# Editing a minibinder against phosphoribosyl-ATP pyrophosphatase

The target is phosphoribosyl-ATP pyrophosphatase from a Planctomycetota bacterium.

Target sequence: MRRPGEIFEELERMIVSRRGEPIDRSYTAKLLHAGANKVGGKVVEESGELAMAGVAESDDRVVSECADLLYHTLVLLACRGLPLAAVGAELERRFGTSGLEEKASRGTRATLEVPRE

Starting binder: SDAEIRKKIRSIRRLIRIHRQLIRKNDPELHELGKAGAVVLIVTAQNHRRYVLEEPDSPQAGENLRTLERLLRIARRLLRIFQRIVARRRQ

Co-folded model of the target and the binder:
Amino acid sequence: MRRPGEIFEELERMIVSRRGEPIDRSYTAKLLHAGANKVGGKVVEESGELAMAGVAESDDRVVSECADLLYHTLVLLACRGLPLAAVGAELERRFGTSGLEEKASRGTRATLEVPRE
Amino acid sequence: SDAEIRKKIRSIRRLIRIHRQLIRKNDPELHELGKAGAVVLIVTAQNHRRYVLEEPDSPQAGENLRTLERLLRIARRLLRIFQRIVARRRQ
Repeated sequence: MRRPGEIFEELERMIVSRRGEPIDRSYTAKLLHAGANKVGGKVVEESGELAMAGVAESDDRVVSECADLLYHTLVLLACRGLPLAAVGAELERRFGTSGLEEKASRGTRATLEVPRE
Repeated sequence: SDAEIRKKIRSIRRLIRIHRQLIRKNDPELHELGKAGAVVLIVTAQNHRRYVLEEPDSPQAGENLRTLERLLRIARRLLRIFQRIVARRRQ
């Protein structure tokens, strides 16, 4: 059984390799051509499906929706030209930095706020 | 495509059913989740309605559009219900 890290790296390579394919033959190519704004909508959509699956559906549904969310997240990164390794580096930085040190280093950075309706 | 839209319509119907179940639970955390989920459901239905409008010549565009508009109205009603339930608990 392959490690999850190996599977996600393979998925990233597959997504990137689809960039040149005709959009009528590849869903991944279609998403890449549509761009980050449209793929971001898919990420929001799949996050809602995973959240509902988590509280109300079977384990198989949770795993399936999680895979859908992670796939679209990787497509979004590819739309922005960001490698999965950059996400890995950020997570590694957090593991190597204590919570107190990280809070101090972020104290003056911009804050993002979720829009209210 | 029509097939992708119909698959999403089935998913939206399933999610509506789940939200209705959450209304009936006596659990404040599930009511907060339902409120947030209803917002996402509205966005999902709006986006797929837009996709159908962008391809008006597909064979089932009219039927798909009418269905998505009905599901959008239901999702908006669900949001209002959850908003009222959550508001009662915060007074």

All structures and outcomes here are computed predictions, not laboratory measurements.

## E to Y at position 54

Binder E54, in helix 2, has no steady target contact. With tyrosine there, the mutant is expected to be a weaker binder than the starting design. It cannot be placed reliably on the target, and the contacts do not explain why.

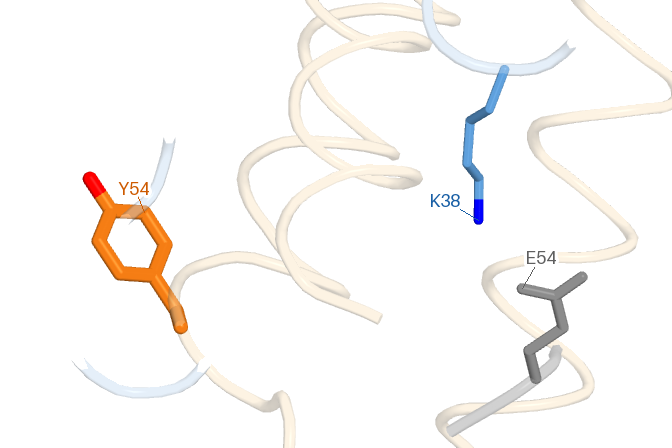
E to Y at position 54, overlaid on the earlier pose near target K38, with the old side chain gray, the new one orange and target residues blue. Dashes in these pictures mark polar contacts in a single prediction; some don't hold up in repeat predictions, and the text doesn't count them.

## R to K at position 14

Binder R14, in helix 1, forms a salt bridge with target E57 near the like-charged R61. Lysine is expected to give a weaker binder. Its pose is uncertain, but since the charge is kept, arginine's reach or shape may matter.

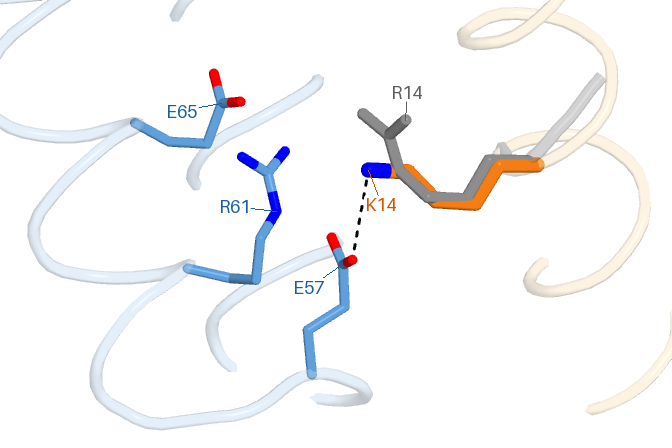
R to K at position 14, with target E57, R61 and E65.

## L to Q at position 15, V to F at 43, Y to D at 51

Binder L15, in helix 1, rests against target E49 and M52, while V43 and Y51 in helix 2 lack steady partners. This mutant is expected to be a stronger binder and becomes the current lead.

Q15 keeps leucine's partners, F43 reaches target G41 and V44, and D51 pairs with target K38. Binder K8 also gains a salt bridge to target E46. The ring plausibly fills space over the glycine while the acid complements the lysine, though no edit is isolated.

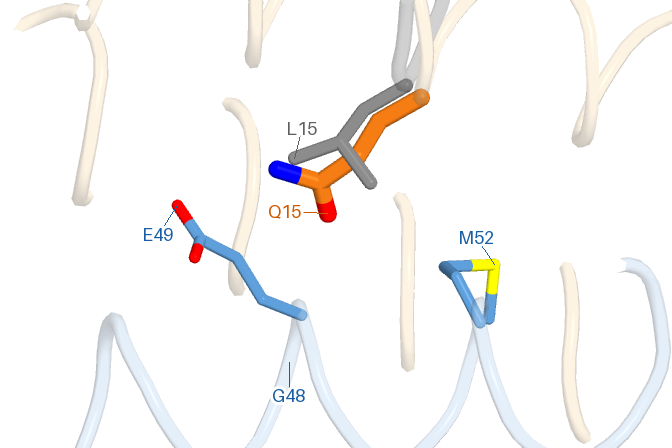
L to Q at position 15, with target G48, E49 and M52.

## Q to R at position 15, L to A at 22, L to V at 33

Binder Q15 contacts target E49 and M52. L22 in helix 1 grazes target M52 and V55, and L33 in helix 2 sits against both. A much weaker binder is expected, with no dependable pose. Shortening both leucines may uncover this hydrophobic patch, or arginine may fit poorly.

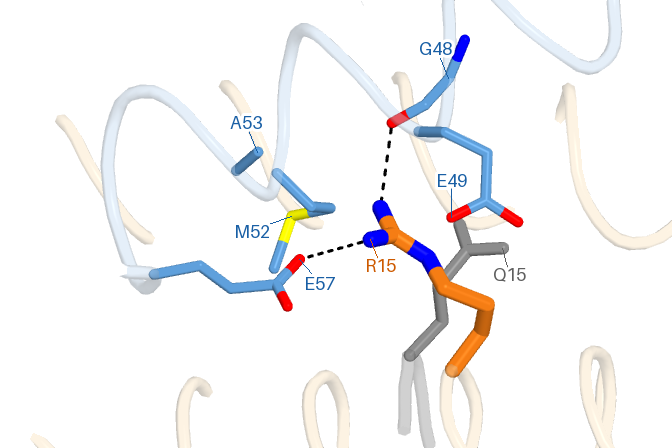
Q to R at position 15, with target E49, M52 and E57.

## K to A at position 25, F to V at 43

The binder's loop residue K25 has no steady partner, while F43 covers target G41 and V44. The pair is expected to make a weaker binder. A25 stays out of contact and V43 only brushes target V44, so losing the ring is the likelier cause.

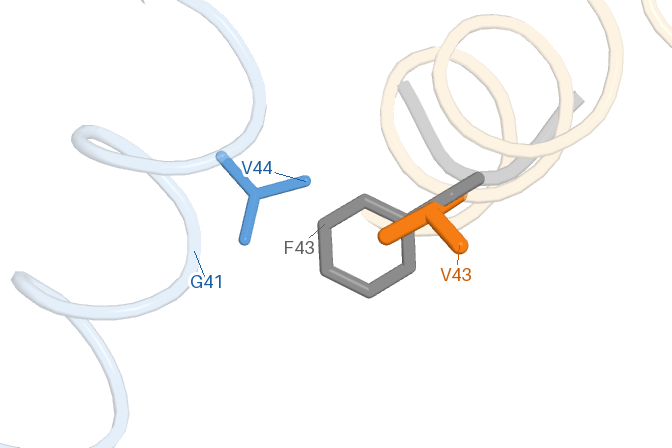
F to V at position 43, with target G41 and V44.

## R to I at position 49, S to A at 58

Neither binder R49 in helix 2 nor S58 in a loop steadily touches the target. The mutant is expected to be a stronger binder, and both edits join the current lead. The new residues make no steady contacts either, leaving the gain unexplained.

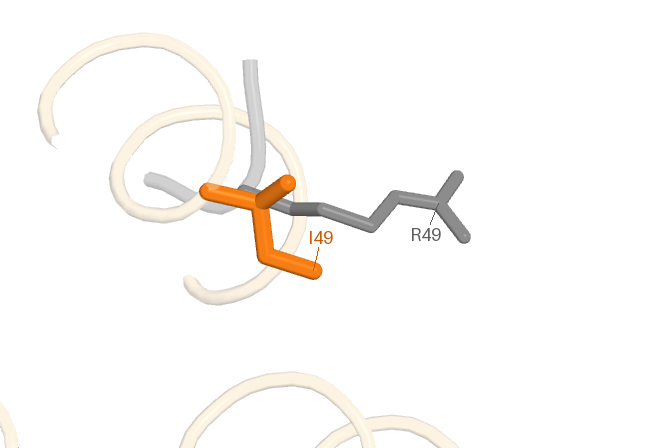
R to I at position 49, with no target residue close enough to draw.

## K to R at position 25, A to S at 58, R to N at 89

Binder K25 and A58 in loops, and R89 in helix 3, all lack lasting target contacts. Expected binding is about the same, so the current lead stays. Only R25 reaches the target, skimming its V55. Restoring serine at no evident cost hints that A58 matters little.

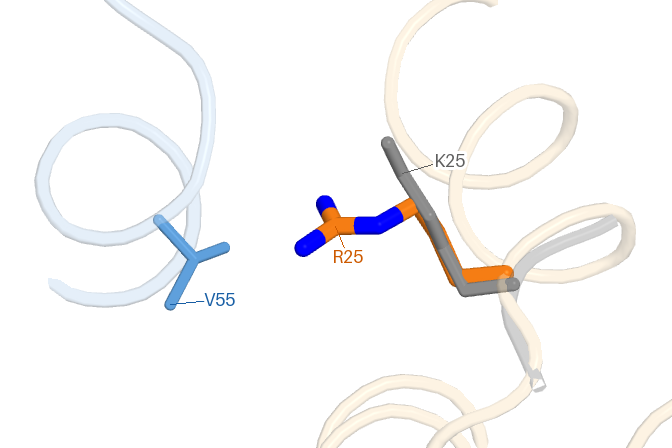
K to R at position 25, with target V55.

## K to R at position 8, L to I at 22, L to N at 33

Binder K8, in helix 1, bridges target E45 and E46 near the like-charged K42. L22 and L33 meet target M52, and L33 also meets V55. This combination is expected to be a far weaker binder. No reliable pose emerges. Polar asparagine on a hydrophobic patch is one suspect among the three edits.

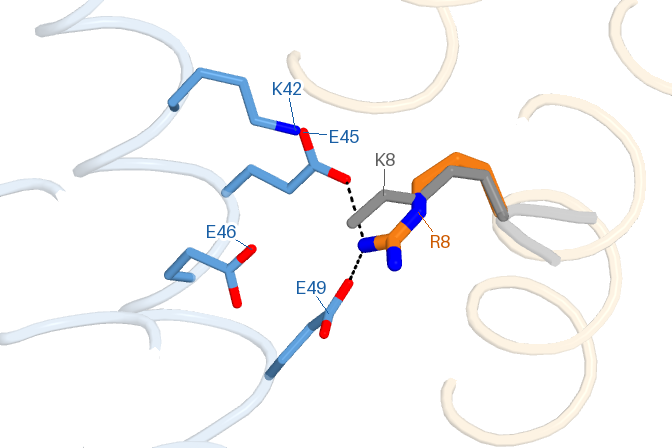
K to R at position 8, with target K42, E45, E46 and E49.

## H to N at position 48

Binder H48, in helix 2, leans on target E45 and hydrogen-bonds to it. Asparagine is expected to make a stronger binder, and this mutant becomes the current lead.

N48 keeps the hydrogen bond. Binder E4, Q15 and F43 gain packing against target Y27, M52 and E45 respectively, while L22 loses its packing against M52. A smaller polar side chain may let the surrounding interface settle better.

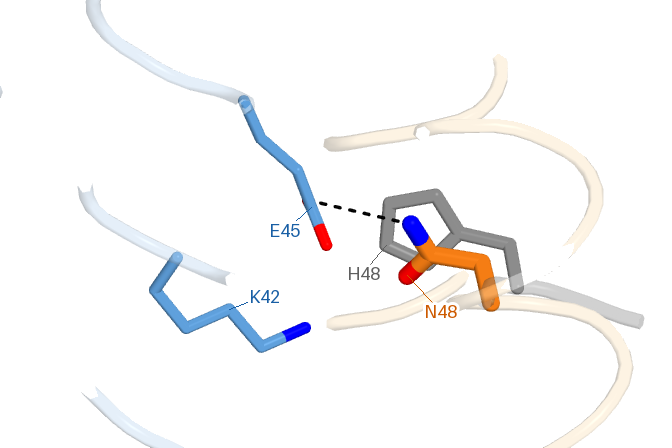
H to N at position 48, with target K42 and E45.

## L to M at position 33, V to Q at 40

In the binder's helix 2, L33 covers target M52 and V55, and V40 meets target V44. The expectation is a much weaker binder. M33 adds target A51 and Q40 adds target G48, but binder Q15 loses packing against M52. The longer side chains may crowd the interface, or burying glutamine may be costly.

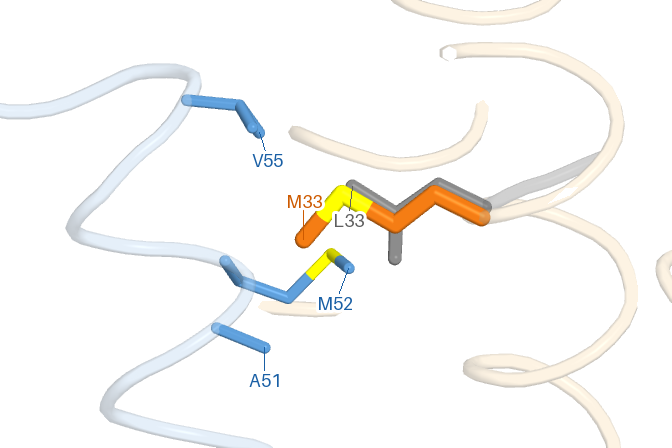
L to M at position 33, with target A51, M52 and V55.

## E to R at position 4, L to I at 30, D to V at 51

Binder E4 in helix 1 touches target Y27, L30 in helix 2 touches target V55, and D51 bridges target K38 and K42. This mutant is expected to be a far weaker binder. Its placement is uncertain, though removing an acid that pairs with lysines probably contributes.

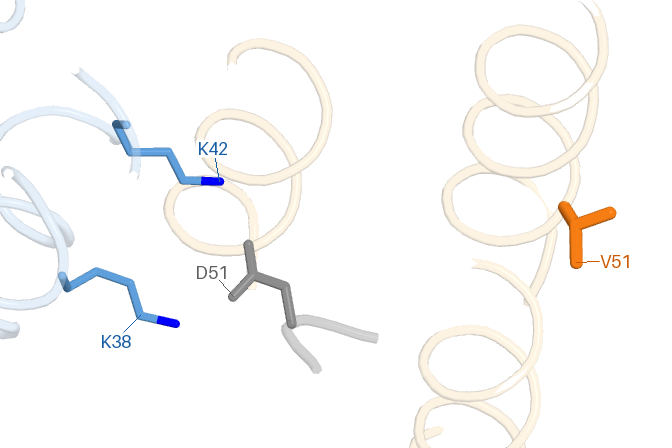
D to V at position 51, overlaid on the earlier pose, with target K38 and K42.

## F to V at position 43, N to Q at 48

Binder F43 lies across target G41, V44 and E45, and N48 hydrogen-bonds to that glutamate. Together the edits are expected to yield a much weaker binder. V43 loses steady contact, and Q48 only grazes target K42 and E45. Glutamine keeps the amide, so its length may spoil the bonding geometry, compounding the ring's loss.

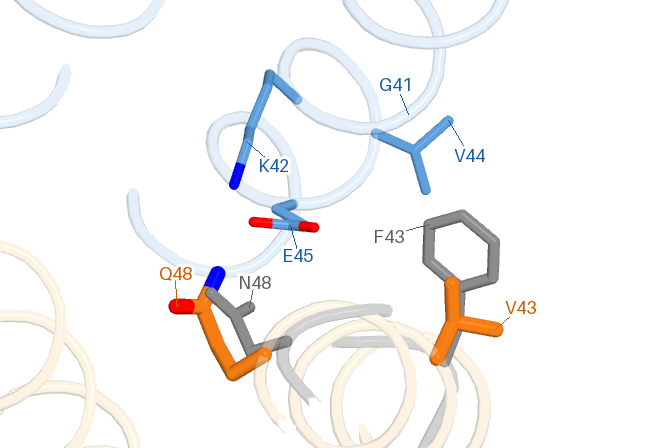
F to V at position 43 and N to Q at 48, with target G41, K42, V44 and E45.

## S to G at position 1, G to S at 37, I to T at 81

The binder's terminal S1 brushes target K30, G37 in helix 2 brushes target M52, and I81 in helix 3 has no steady partner. Predicted binding is essentially unchanged, and the edits are not kept. Binder S37 and L22 now press against target M52, with no apparent net benefit.

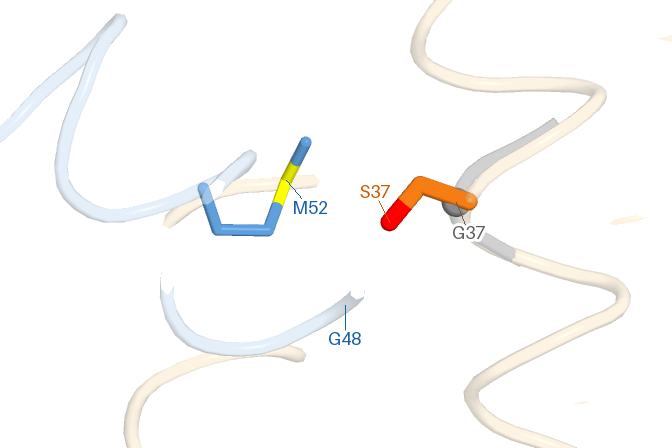
G to S at position 37, with target G48 and M52.

## E to I at position 4, R to P at 14

Binder E4 rests on target Y27, while R14 pairs with target E57 and lies against R61. A weaker binder is expected. I4 keeps its partner, but P14 hardly reaches E57, and binder L30 and F43 lose packing against target V55 and E45 respectively. Proline removes the salt bridge and may distort helix 1.

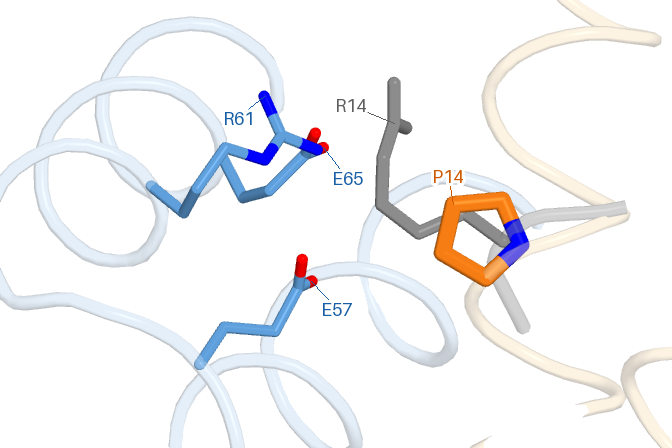
R to P at position 14, with target E57, R61 and E65.

## Q to L at position 15, F to V at 43, I to T at 81

Binder Q15 meets target E49 and M52, F43 covers target G41, V44 and E45, and I81 has no steady partner. The mutant is expected to be a far weaker binder. L15 keeps the same partners, V43 just skims V44, and T81 remains out of contact. The missing ring probably hurts again, and leucine may suit acidic E49 less well than glutamine does.

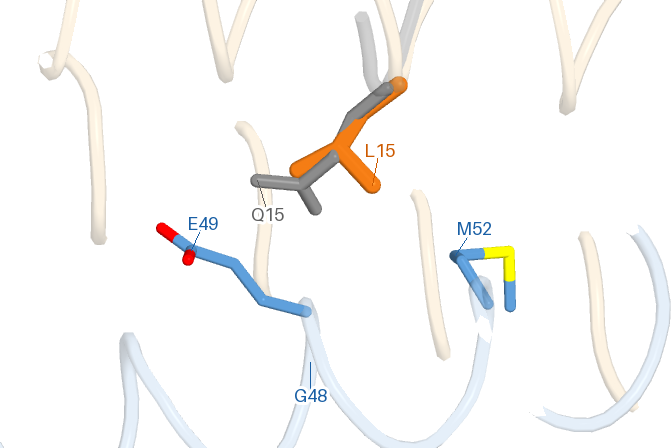
Q to L at position 15, with target G48, E49 and M52.

## Q to L at position 21, N to E at 47

Binder Q21 in helix 1 grazes target A56, and N47 in helix 2 hydrogen-bonds to target E45. These edits are expected to produce a weaker binder. L21 loses contact, E47 only brushes target K38 and E45, and binder E54 loses its salt bridge to K38. Replacing a hydrogen-bond donor with an acid may repel E45.

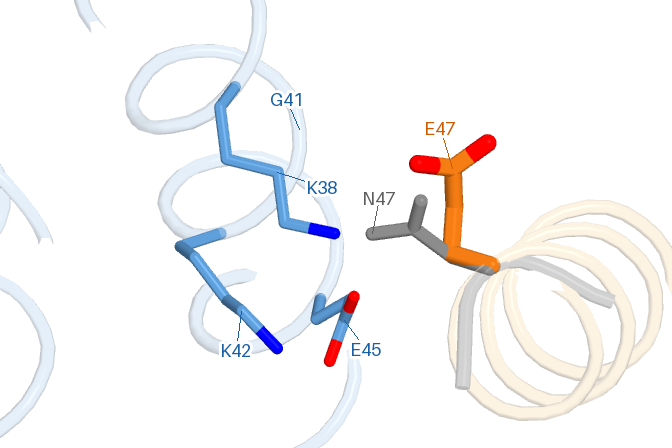
N to E at position 47, with target K38, G41, K42 and E45.

## N to L at position 48, E to Q at 54

Binder N48 hydrogen-bonds to target E45, and E54 pairs with target K38. Against the current lead, a weaker binder is expected. Neither replacement holds a contact. Binder L22 regains target M52, but E4 loses target Y27 and K8 loses its bridges to target E45 and E46, sitting near K42. These polar contacts may depend on one another.

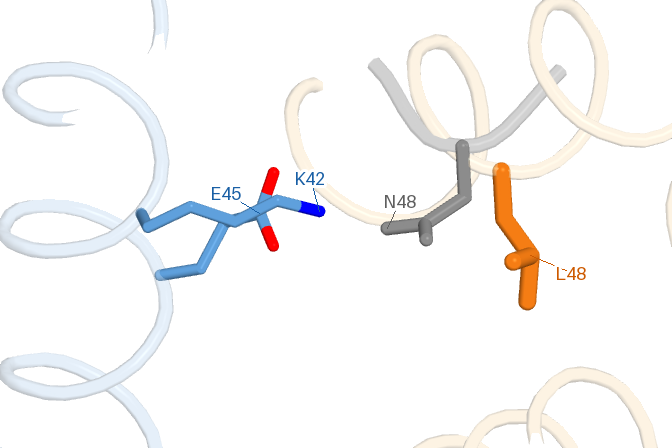
N to L at position 48, with target K42 and E45.

## D to E at position 51

Binder D51 bridges target K38 and K42. With glutamate, the mutant is expected to be about as strong a binder, so the current lead stays. E51 pairs with K42 and rests against K38, but approaches the target's acidic E45. Either acid length seems tolerable here.

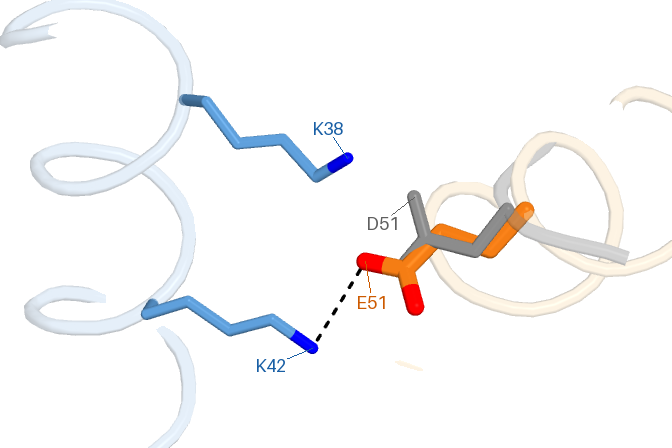
D to E at position 51, with target K38 and K42.

## R to Q at position 14, Q to Y at 15

Binder R14 pairs with target E57 and touches R61, while Q15 sits against target E49 and M52. The result is expected to be a much weaker binder. Q14 scarcely reaches E57. Y15 keeps its packing and adds hydrogen bonds to E57 and the E49 backbone. Those bonds may not repay the lost salt bridge, or the ring may be too bulky.

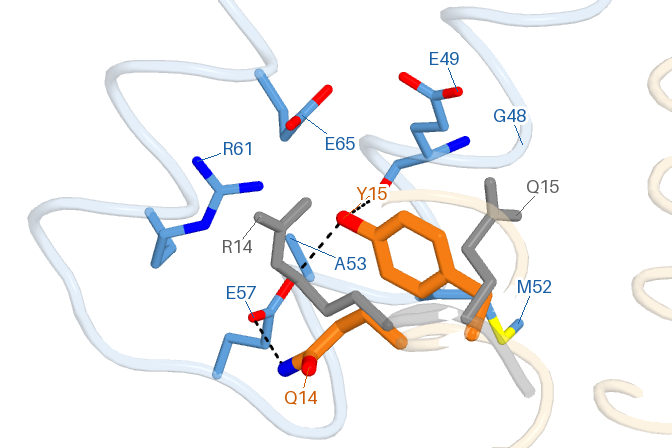
R to Q at position 14 and Q to Y at 15, with target E49, M52, E57 and R61.

## What the predictions favor

The best design is the mutant that introduces H to N at position 48. It also carries L to Q at 15, V to F at 43, R to I at 49, Y to D at 51 and S to A at 58. It is expected to be a far stronger binder than the start, with a confidently modelled interface.

Final binder: SDAEIRKKIRSIRRQIRIHRQLIRKNDPELHELGKAGAVVLIFTAQNNIRDVLEEPDAPQAGENLRTLERLLRIARRLLRIFQRIVARRRQ

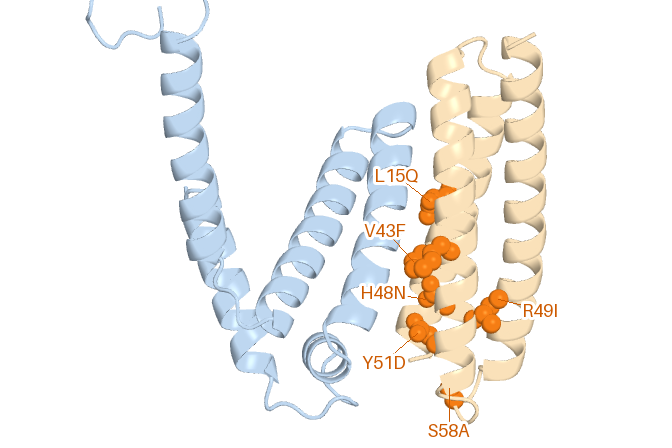
The final complex, with the target pale blue, the binder pale orange and side chains that differ from the start as orange spheres.

The predictions favor complementary charges: binder K8 against target E45, E46 and E49, R14 against target E57, and acids at 51 and 54 facing the target's K38 and K42 patch. They also favor short hydrogen-bond donors, N47 and N48, at target E45, with N48 the only gain traced to a single edit.

For packing, they favor binder F43 over target G41 and V44, V40 beside it, and L30 and L33 on the target's M52 and V55 patch. Binder Q15, along with the untested I18 and H19, also covers M52.

The changes to avoid, mostly inferred from combined edits, are shrinking F43, replacing R14, lengthening N48, removing the acids at 51 or 54, adding one at 47, and putting polar side chains at 33 or 40.